Side-chain substitutions in a minibinder against ribosomal protein uS10

The target was uS10, a protein of the small ribosomal subunit. Its site comprised a helix, the loop after it and the C-terminal strand, with the N-terminus nearby.

Target sequence: MATKKIRIRLKAYEHRILDAAAEKIVETAKRTNAEVSGPIPLPTDRSVYTVIRATHKYKDSREQFEMRTHKRLIDIIEPTQKTVDSLMKLDLPSGVNIEIKL

Starting minibinder, 92 residues: MSYPEQAREIVRILARYFSPENPRFKLLVLRAREASRQLRRWERRLRRVERREGPGSESEEALAVRDRLGRLEARMQILLSFGEAFLEEARQ

Here is the predicted structure of the unmutated complex.
């Protein structure tokens, strides 16, 4: 398996958690002598949920809940075997979704 | 399916494409087994805390155990993502 680039996509509902995870990935790559591009912020996904109360009275109530999914893209250029091993042991905060492409 | 079960499944599939001596496959298997053992250990600890304090406890111990489990689950996501990436490469 000859890997020239690892592309990592991170998603989280809280941007601070996402940024912390991105920082750990970047540090890990640099510590293992791989070149890093990013983290690049990607467009934030926004989901709005409307909850409508059905009442038999004259009033309707509507509540809206907003969920934002923050995203980051990181490329690790020419990763070494040590880079892959370190990523496999990485301790990321909870709440981060990670997708890795080789 | 739980993360340990998902890890066993992806390893089983990858074994059809990779020799047991392939360095990246060996590494994935090793790390997945380690993470699965830790996840099961900390799940047992959570059940113990919940039996003592009730489910949904917000004691310092309960919160710390849940945080550790969340971090282990994040590690399992990394390992499963590598597993899927290896499989995609093998099928090309």
């Amino acid at each position: 398996m000859a890997t020239k680039k690892i592309r990592i996509r991170l998603k989280a509902y809280e941007h601070r958690i996402l940024d912390a995870a991105a920082e750990k990935i970047v540090e890990t790559a640099k510590r293992t002598n791989a070149e890093v591009s990013g983290p690049i912020p990607l467009p934030t996904d926004r989901s709005v949920y409307t909850v409508i109360r059905a009442t038999h009275k004259y009033k309707d109530s509507r509540e809206q809940f907003e969920m934002r999914t923050h995203k980051r893209l990181i490329d690790i250029i020419e990763p070494t075997q040590k880079t892959v091993d370190s990523l496999m042991k990485l301790d990321l905060p909870s709440g981060v979704n990670i997708e890795i492409k080789l | 399916m739980s993360y340990p079960e998902q890890a066993r499944e992806i390893v089983r599939i990858l074994a059809r494409y990779f020799s047991p001596e392939n360095p990246r496959f060996k590494l994935l298997v090793l790390r997945a087994r380690e993470a699965s053992r830790q996840l099961r250990r900390w799940e047992r600890r959570l059940r113990r805390v919940e039996r003592r304090e009730g489910p949904g406890s917000e004691s310092e111990e309960a919160l710390a155990v849940r945080d550790r489990l969340g971090r282990l689950e994040a590690r399992m996501q990394i390992l499963l993502s590598f597993g899927e990436a290896f499989l995609e490469e093998a099928r090309q």

All structures were computed, and each effect reflects a model's rating of the interface rather than a measurement. Every round altered the parent, meaning the best binder so far, and was judged against it.

1. The first substitution was phenylalanine 86 to tyrosine, in the binder's third helix, where the ring lay against target Met1, Met88 and Leu102. It was expected to enhance affinity greatly, and the variant became the parent. Tyr86 kept the Met88 and Leu102 contacts but left Met1, and binder Arg24 lost a hydrogen bond to target Thr3. These contacts did not explain the gain.

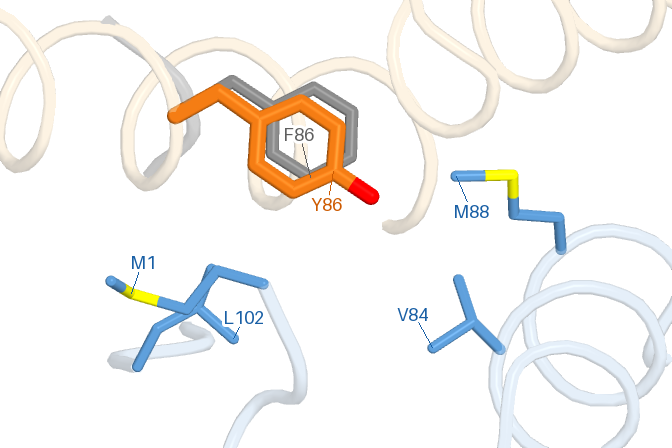
Phenylalanine 86 to tyrosine, with the old side chain gray, the new one orange, and target Met1, Val84, Met88 and Leu102 blue. Throughout, dashed lines are the polar contacts of just the one model drawn; the text goes by what most predictions agree on, which may be fewer bonds.

2. Binder Phe82, one turn earlier, sat among target Ile6, Val84, Leu87, Met88 and Ile100. Changing phenylalanine 82 to tyrosine made the design far less likely to bind, by the model. No reliable arrangement of the complex emerged, possibly because a hydroxyl is costly to bury among nonpolar side chains.

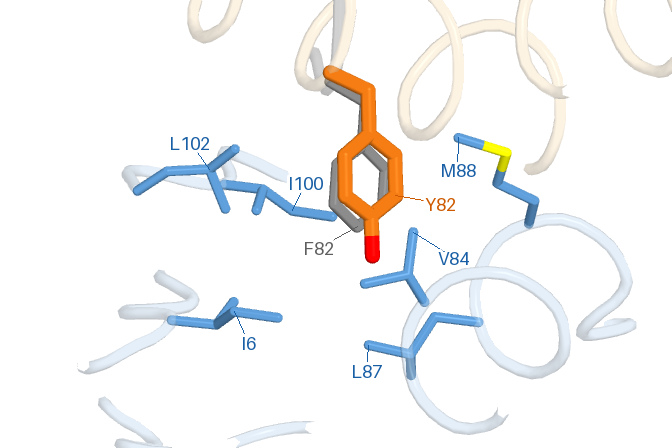
Phenylalanine 82 to tyrosine, among target Ile6, Val84, Leu87, Met88 and Ile100.

3. Alanine 74 to tyrosine replaced a third-helix methyl group that touched Leu92 in the target's loop. A large reduction in affinity was expected. The model could not place the binder with confidence, and the ring may have been too large for the space beside the loop.

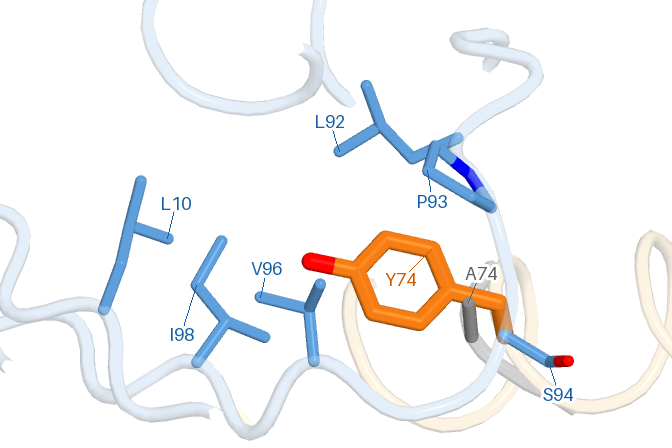
Alanine 74 to tyrosine, near target Leu92, Pro93, Val96 and Ile98.

4. Phenylalanine 82 to serine removed the binder's ring from the hydrophobic patch between the target's helix and strands. This was expected to reduce affinity sharply. The binding geometry became uncertain, probably because a small polar residue left that patch uncovered.

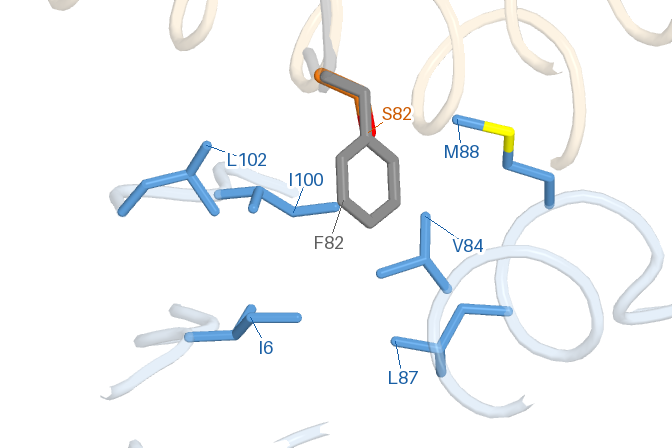
Phenylalanine 82 to serine, laid onto the parent's pose beside target Val84, Leu87, Met88 and Ile100.

5. The next round changed serine 81 to arginine in the third helix. The serine rested on target Ile100 and hydrogen-bonded to its backbone. By the model, the variant was less likely to bind. Arg81 bonded to the backbone of target Ile98 instead and lay along Ile98, Glu99 and Ile100, while the salt bridge to target Asp91 passed from binder Arg71 to Arg75. A short side chain may have suited this close approach to the strand better.

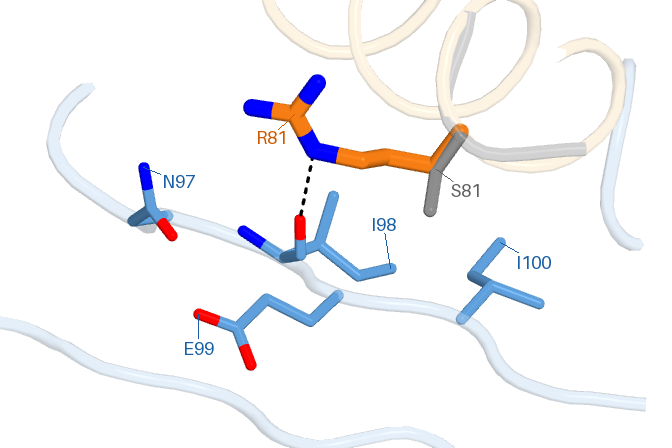
Serine 81 to arginine, alongside target Asn97, Ile98, Glu99 and Ile100.

6. Phenylalanine 82 to aspartate put a carboxylate where the binder's ring had met target Leu87, Ile100 and their neighbors. The model judged binding far less likely and gave no trustworthy pose. Stripping water from a charge in such nonpolar surroundings was presumably too costly.

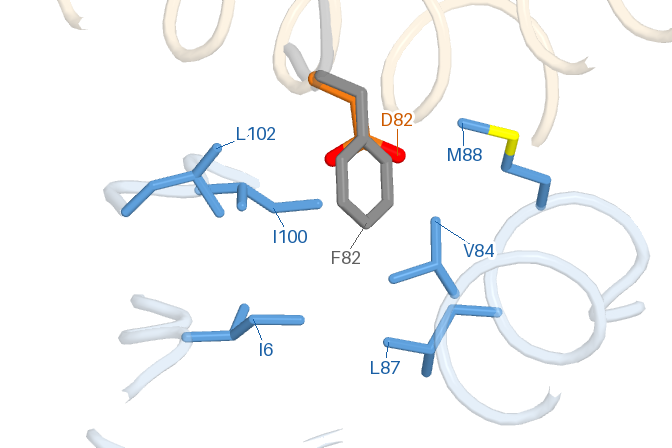
Phenylalanine 82 to aspartate, overlaid on the parent's pose with target Ile6, Leu87, Met88 and Ile100.

7. Binder Tyr86 leaned on target Met88 and Leu102. Substituting tyrosine 86 to serine was expected to reduce affinity, so tyrosine stayed. Ser86 only grazed Leu102, although binder Arg24 now reached that residue and bonded to target Thr3. The ring's broad surface probably supplied packing that serine could not.

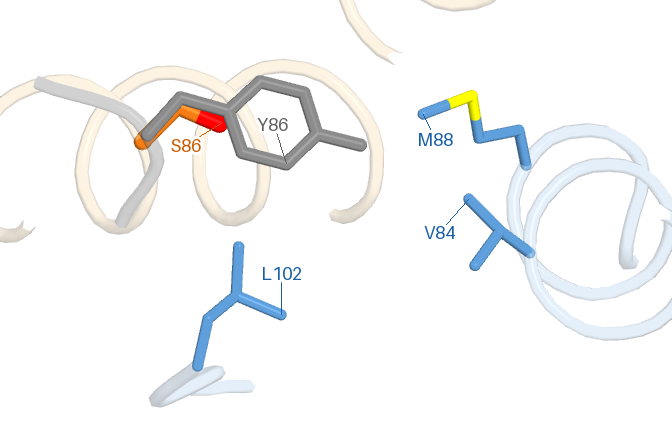
Tyrosine 86 to serine, with target Val84, Met88 and Leu102.

8. Arginine 75 to tyrosine altered a third-helix residue that donated a hydrogen bond to the backbone of target Lys89. Affinity was expected to fall steeply. The predicted complex was too uncertain to interpret, but a rigid ring may have been unable to approach the backbone as a flexible polar chain could.

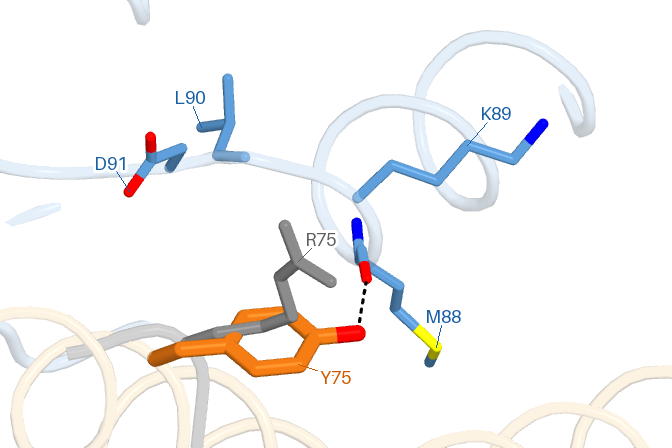
Arginine 75 to tyrosine, near target Met88, Lys89, Leu90 and Asp91.

9. Leucine 79 to isoleucine moved the branch point of a third-helix side chain that touched target Met88. The model found this variant far more likely to bind, and it became the parent. Ile79 still met Met88, binder Arg75 joined it there, and binder Leu27 traded Met88 for target Val84. The new shape may have let neighboring residues settle better, though the contacts alone hardly explained so large an effect.

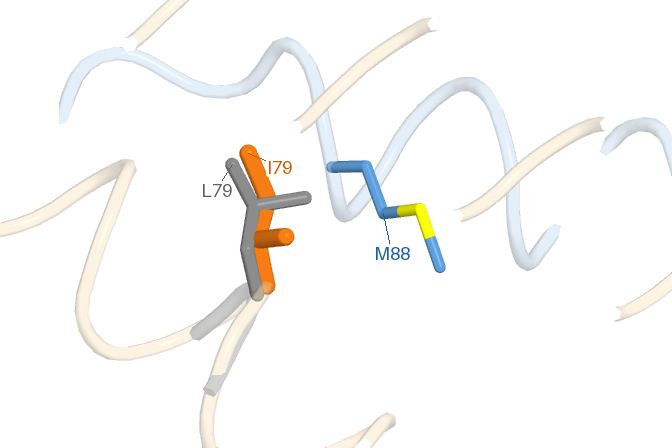
Leucine 79 to isoleucine, beside target Met88.

10. In the binder's second helix, Arg31 formed a salt bridge with target Asp85 and lay against Met88 and the like-charged Lys89. Changing arginine 31 to tyrosine was expected to reduce affinity. Tyr31 touched all three and hydrogen-bonded to Asp85, while binder Glu88 lost a salt bridge to target Lys101. Pairing with Asp85 apparently outweighed any repulsion from Lys89.

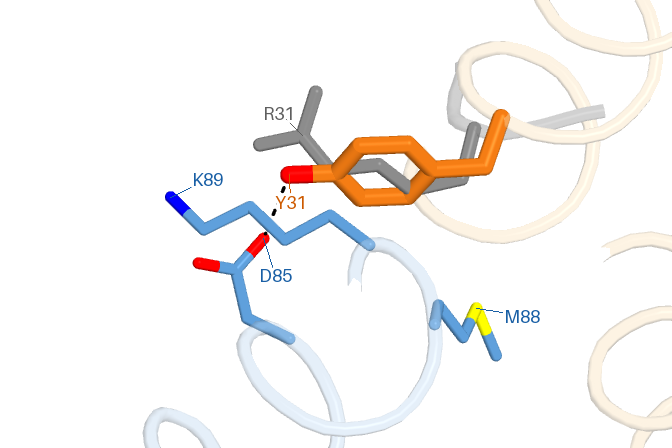
Arginine 31 to tyrosine, with target Asp85, Met88 and Lys89.

11. Alanine 74 to leucine revisited the binder position facing target Leu92. The result was less likely to bind, by the model. Leu74 reached target Val96 and Ile98 as well as Leu92, but binder Gln77 and Ser81 lost their hydrogen bonds to the target backbone. The added bulk plausibly eased the helix away from the strand, a reminder that extra local contact can have a price elsewhere.

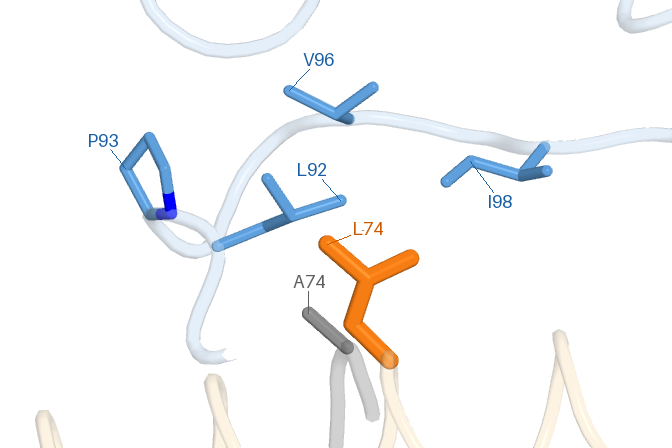
Alanine 74 to leucine, facing target Leu92, Pro93, Val96 and Ile98.

12. Isoleucine 79 to alanine shortened the binder side chain resting on target Met88. It was expected to reduce affinity greatly. Ala79 made no consistent contact with the target, and binder Arg31 lost its salt bridge to target Asp85. A methyl group was probably too small to reach Met88 and support the surrounding packing.

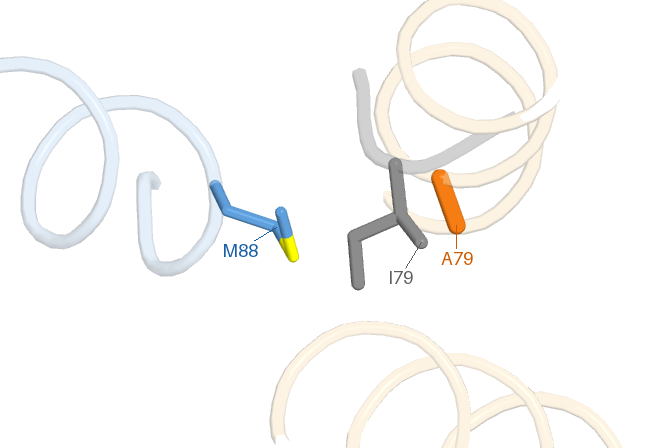
Isoleucine 79 to alanine, next to target Met88.

13. Asparagine 22 to aspartate added a negative charge in a binder loop, at a position with no lasting target contact. Expected affinity was essentially unchanged, and the parent was retained. Asp22 also stayed clear of the target, which likely explained the indifference.

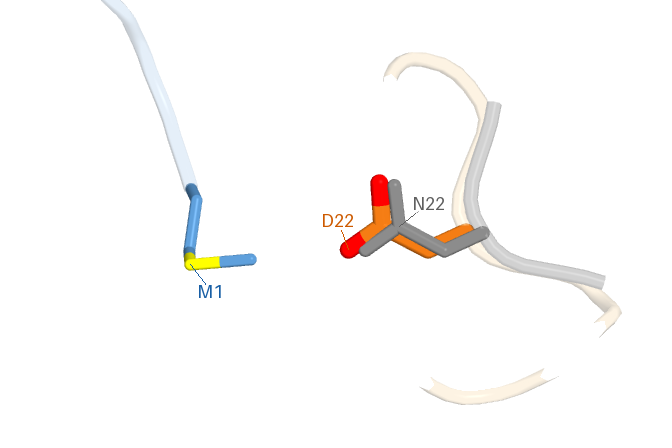
Asparagine 22 to aspartate, shown with target Met1.

14. Binder Ala85, in the third helix, touched the target's last residue, Leu102. Changing alanine 85 to isoleucine was expected to enhance affinity, and the substitution was carried forward. Ile85 spanned target Ile100, Lys101 and Leu102, and binder Gln77 gained a hydrogen bond to target Asn97. A medium-sized aliphatic group seemed to fill available space along the end of the strand.

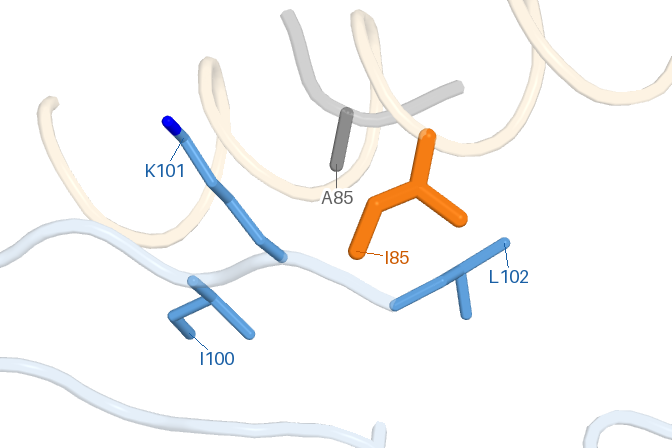
Alanine 85 to isoleucine, alongside target Ile100, Lys101 and Leu102.

15. Phenylalanine 82 to aspartate was tried in this new parent, where the ring contacted target Ile6, Val84, Leu87 and Ile100. Binding was again far less likely, by the model, with no dependable placement of the binder. The gains at nearby positions apparently could not offset exchanging the ring for a charge.

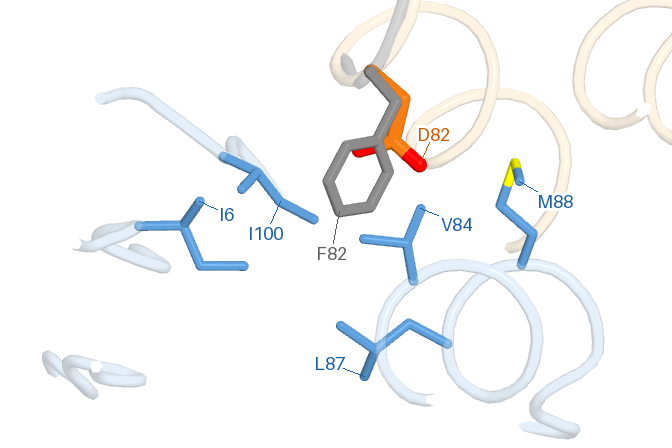
Phenylalanine 82 to aspartate, superimposed on the parent's pose among target Ile6, Val84, Leu87 and Ile100.

16. Binder Arg75 now lay against target Met88 and Lys89 and bonded to the latter's backbone. Substituting arginine 75 to glutamine left the design about as likely to bind, by the model, so arginine remained. Gln75 bonded to the backbone of Met88 instead. This suggested that a flexible hydrogen-bond donor mattered more here than positive charge.

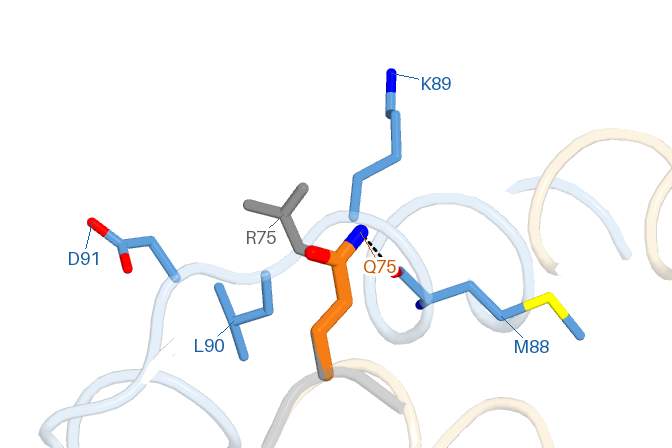
Arginine 75 to glutamine, near target Met88, Lys89, Leu90 and Asp91.

17. Isoleucine 79 to arginine placed a long, charged side chain where the binder met target Met88. A large loss of affinity was expected. The model settled on no convincing complex, consistent with a position that needed compact nonpolar packing.

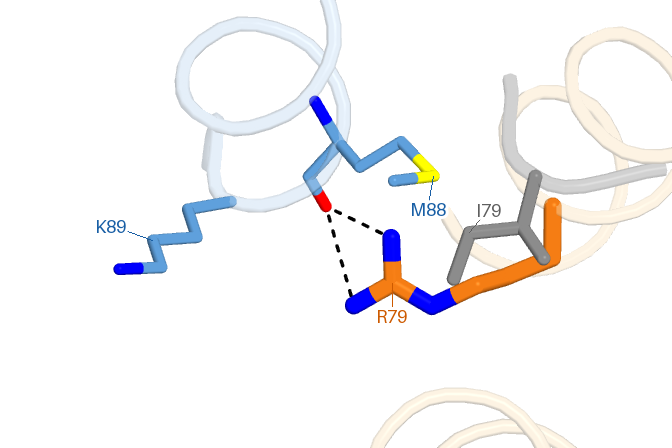
Isoleucine 79 to arginine, with target Met88 and Lys89.

18. Arg24, in the binder's second helix, lightly brushed target Met1, Thr3 and Gln81. Changing arginine 24 to leucine made no appreciable difference to expected affinity and was not kept. Leu24 sat more firmly against Met1 and Gln81, but packing at this edge of the site seemed to contribute little.

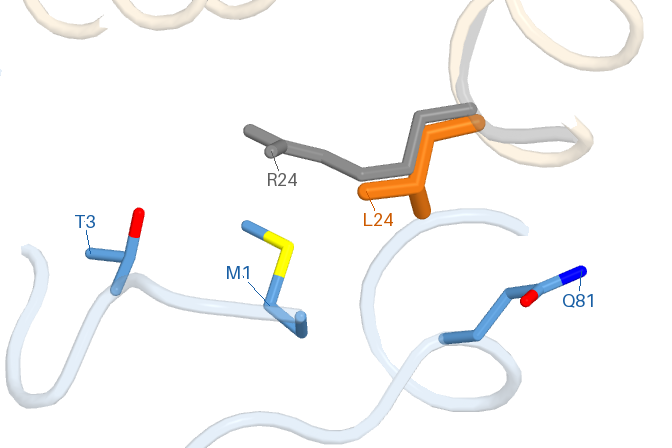
Arginine 24 to leucine, beside target Met1, Thr3 and Gln81.

19. Isoleucine 85 to tryptophan enlarged the binder residue covering target Ile100, Lys101 and Leu102. It was expected to reduce affinity severely. Of those residues Trp85 kept only Leu102, while reaching target Ile6, and binder Arg75 and Ser81 lost their hydrogen bonds to the target backbone. The indole probably exceeded the available space and displaced the helix.

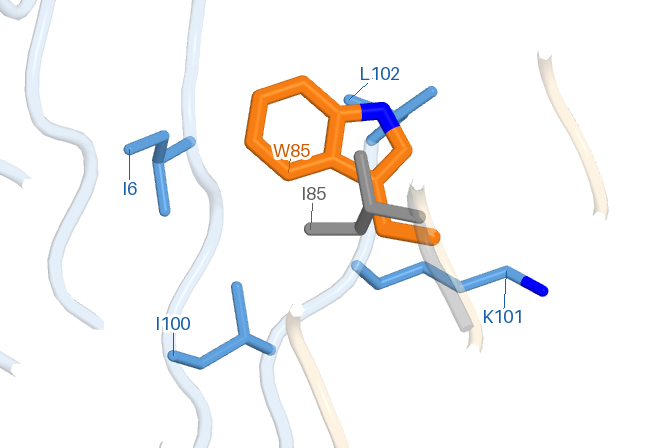
Isoleucine 85 to tryptophan, with target Ile6, Ile100, Lys101 and Leu102.

The best design came from round 14 and combined phenylalanine 86 to tyrosine, leucine 79 to isoleucine and alanine 85 to isoleucine. By the model, it was far more likely to bind than the starting design, and its interface was predicted with confidence.

Final sequence: MSYPEQAREIVRILARYFSPENPRFKLLVLRAREASRQLRRWERRLRRVERREGPGSESEEALAVRDRLGRLEARMQIILSFGEIYLEEARQ

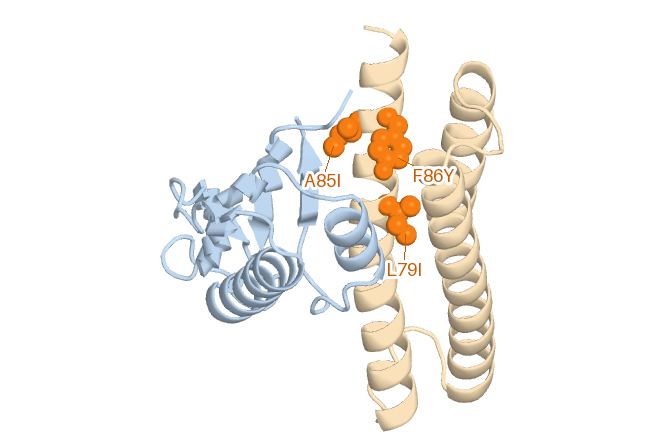
The final complex, with the target pale blue, the binder pale orange and the side chains that differ from the start as orange spheres.

The predictions favored a binder helix with a closely fitted hydrophobic face. At its center, Phe82 lay among target Ile6, Val84, Leu87 and Ile100, and neither tyrosine, serine nor aspartate could replace it. Isoleucine was the best residue tried at binder position 79, against target Met88, and at position 85, against the target's C-terminus. Tyrosine was preferred at binder position 86 for reasons that stayed unclear, as it was not among the final design's main contacts.

Around that face, the predictions favored a small alanine at binder position 74, serine at 81 bonding to the target's strand, a flexible donor such as arginine or glutamine at 75, and arginine at 31 paired with target Asp85. They argued against polar or charged groups at binder positions 79 and 82, against trimming 79 or 86, and against bulk at 74, 81 or 85 great enough to disturb the hydrogen bonds to the target's backbone.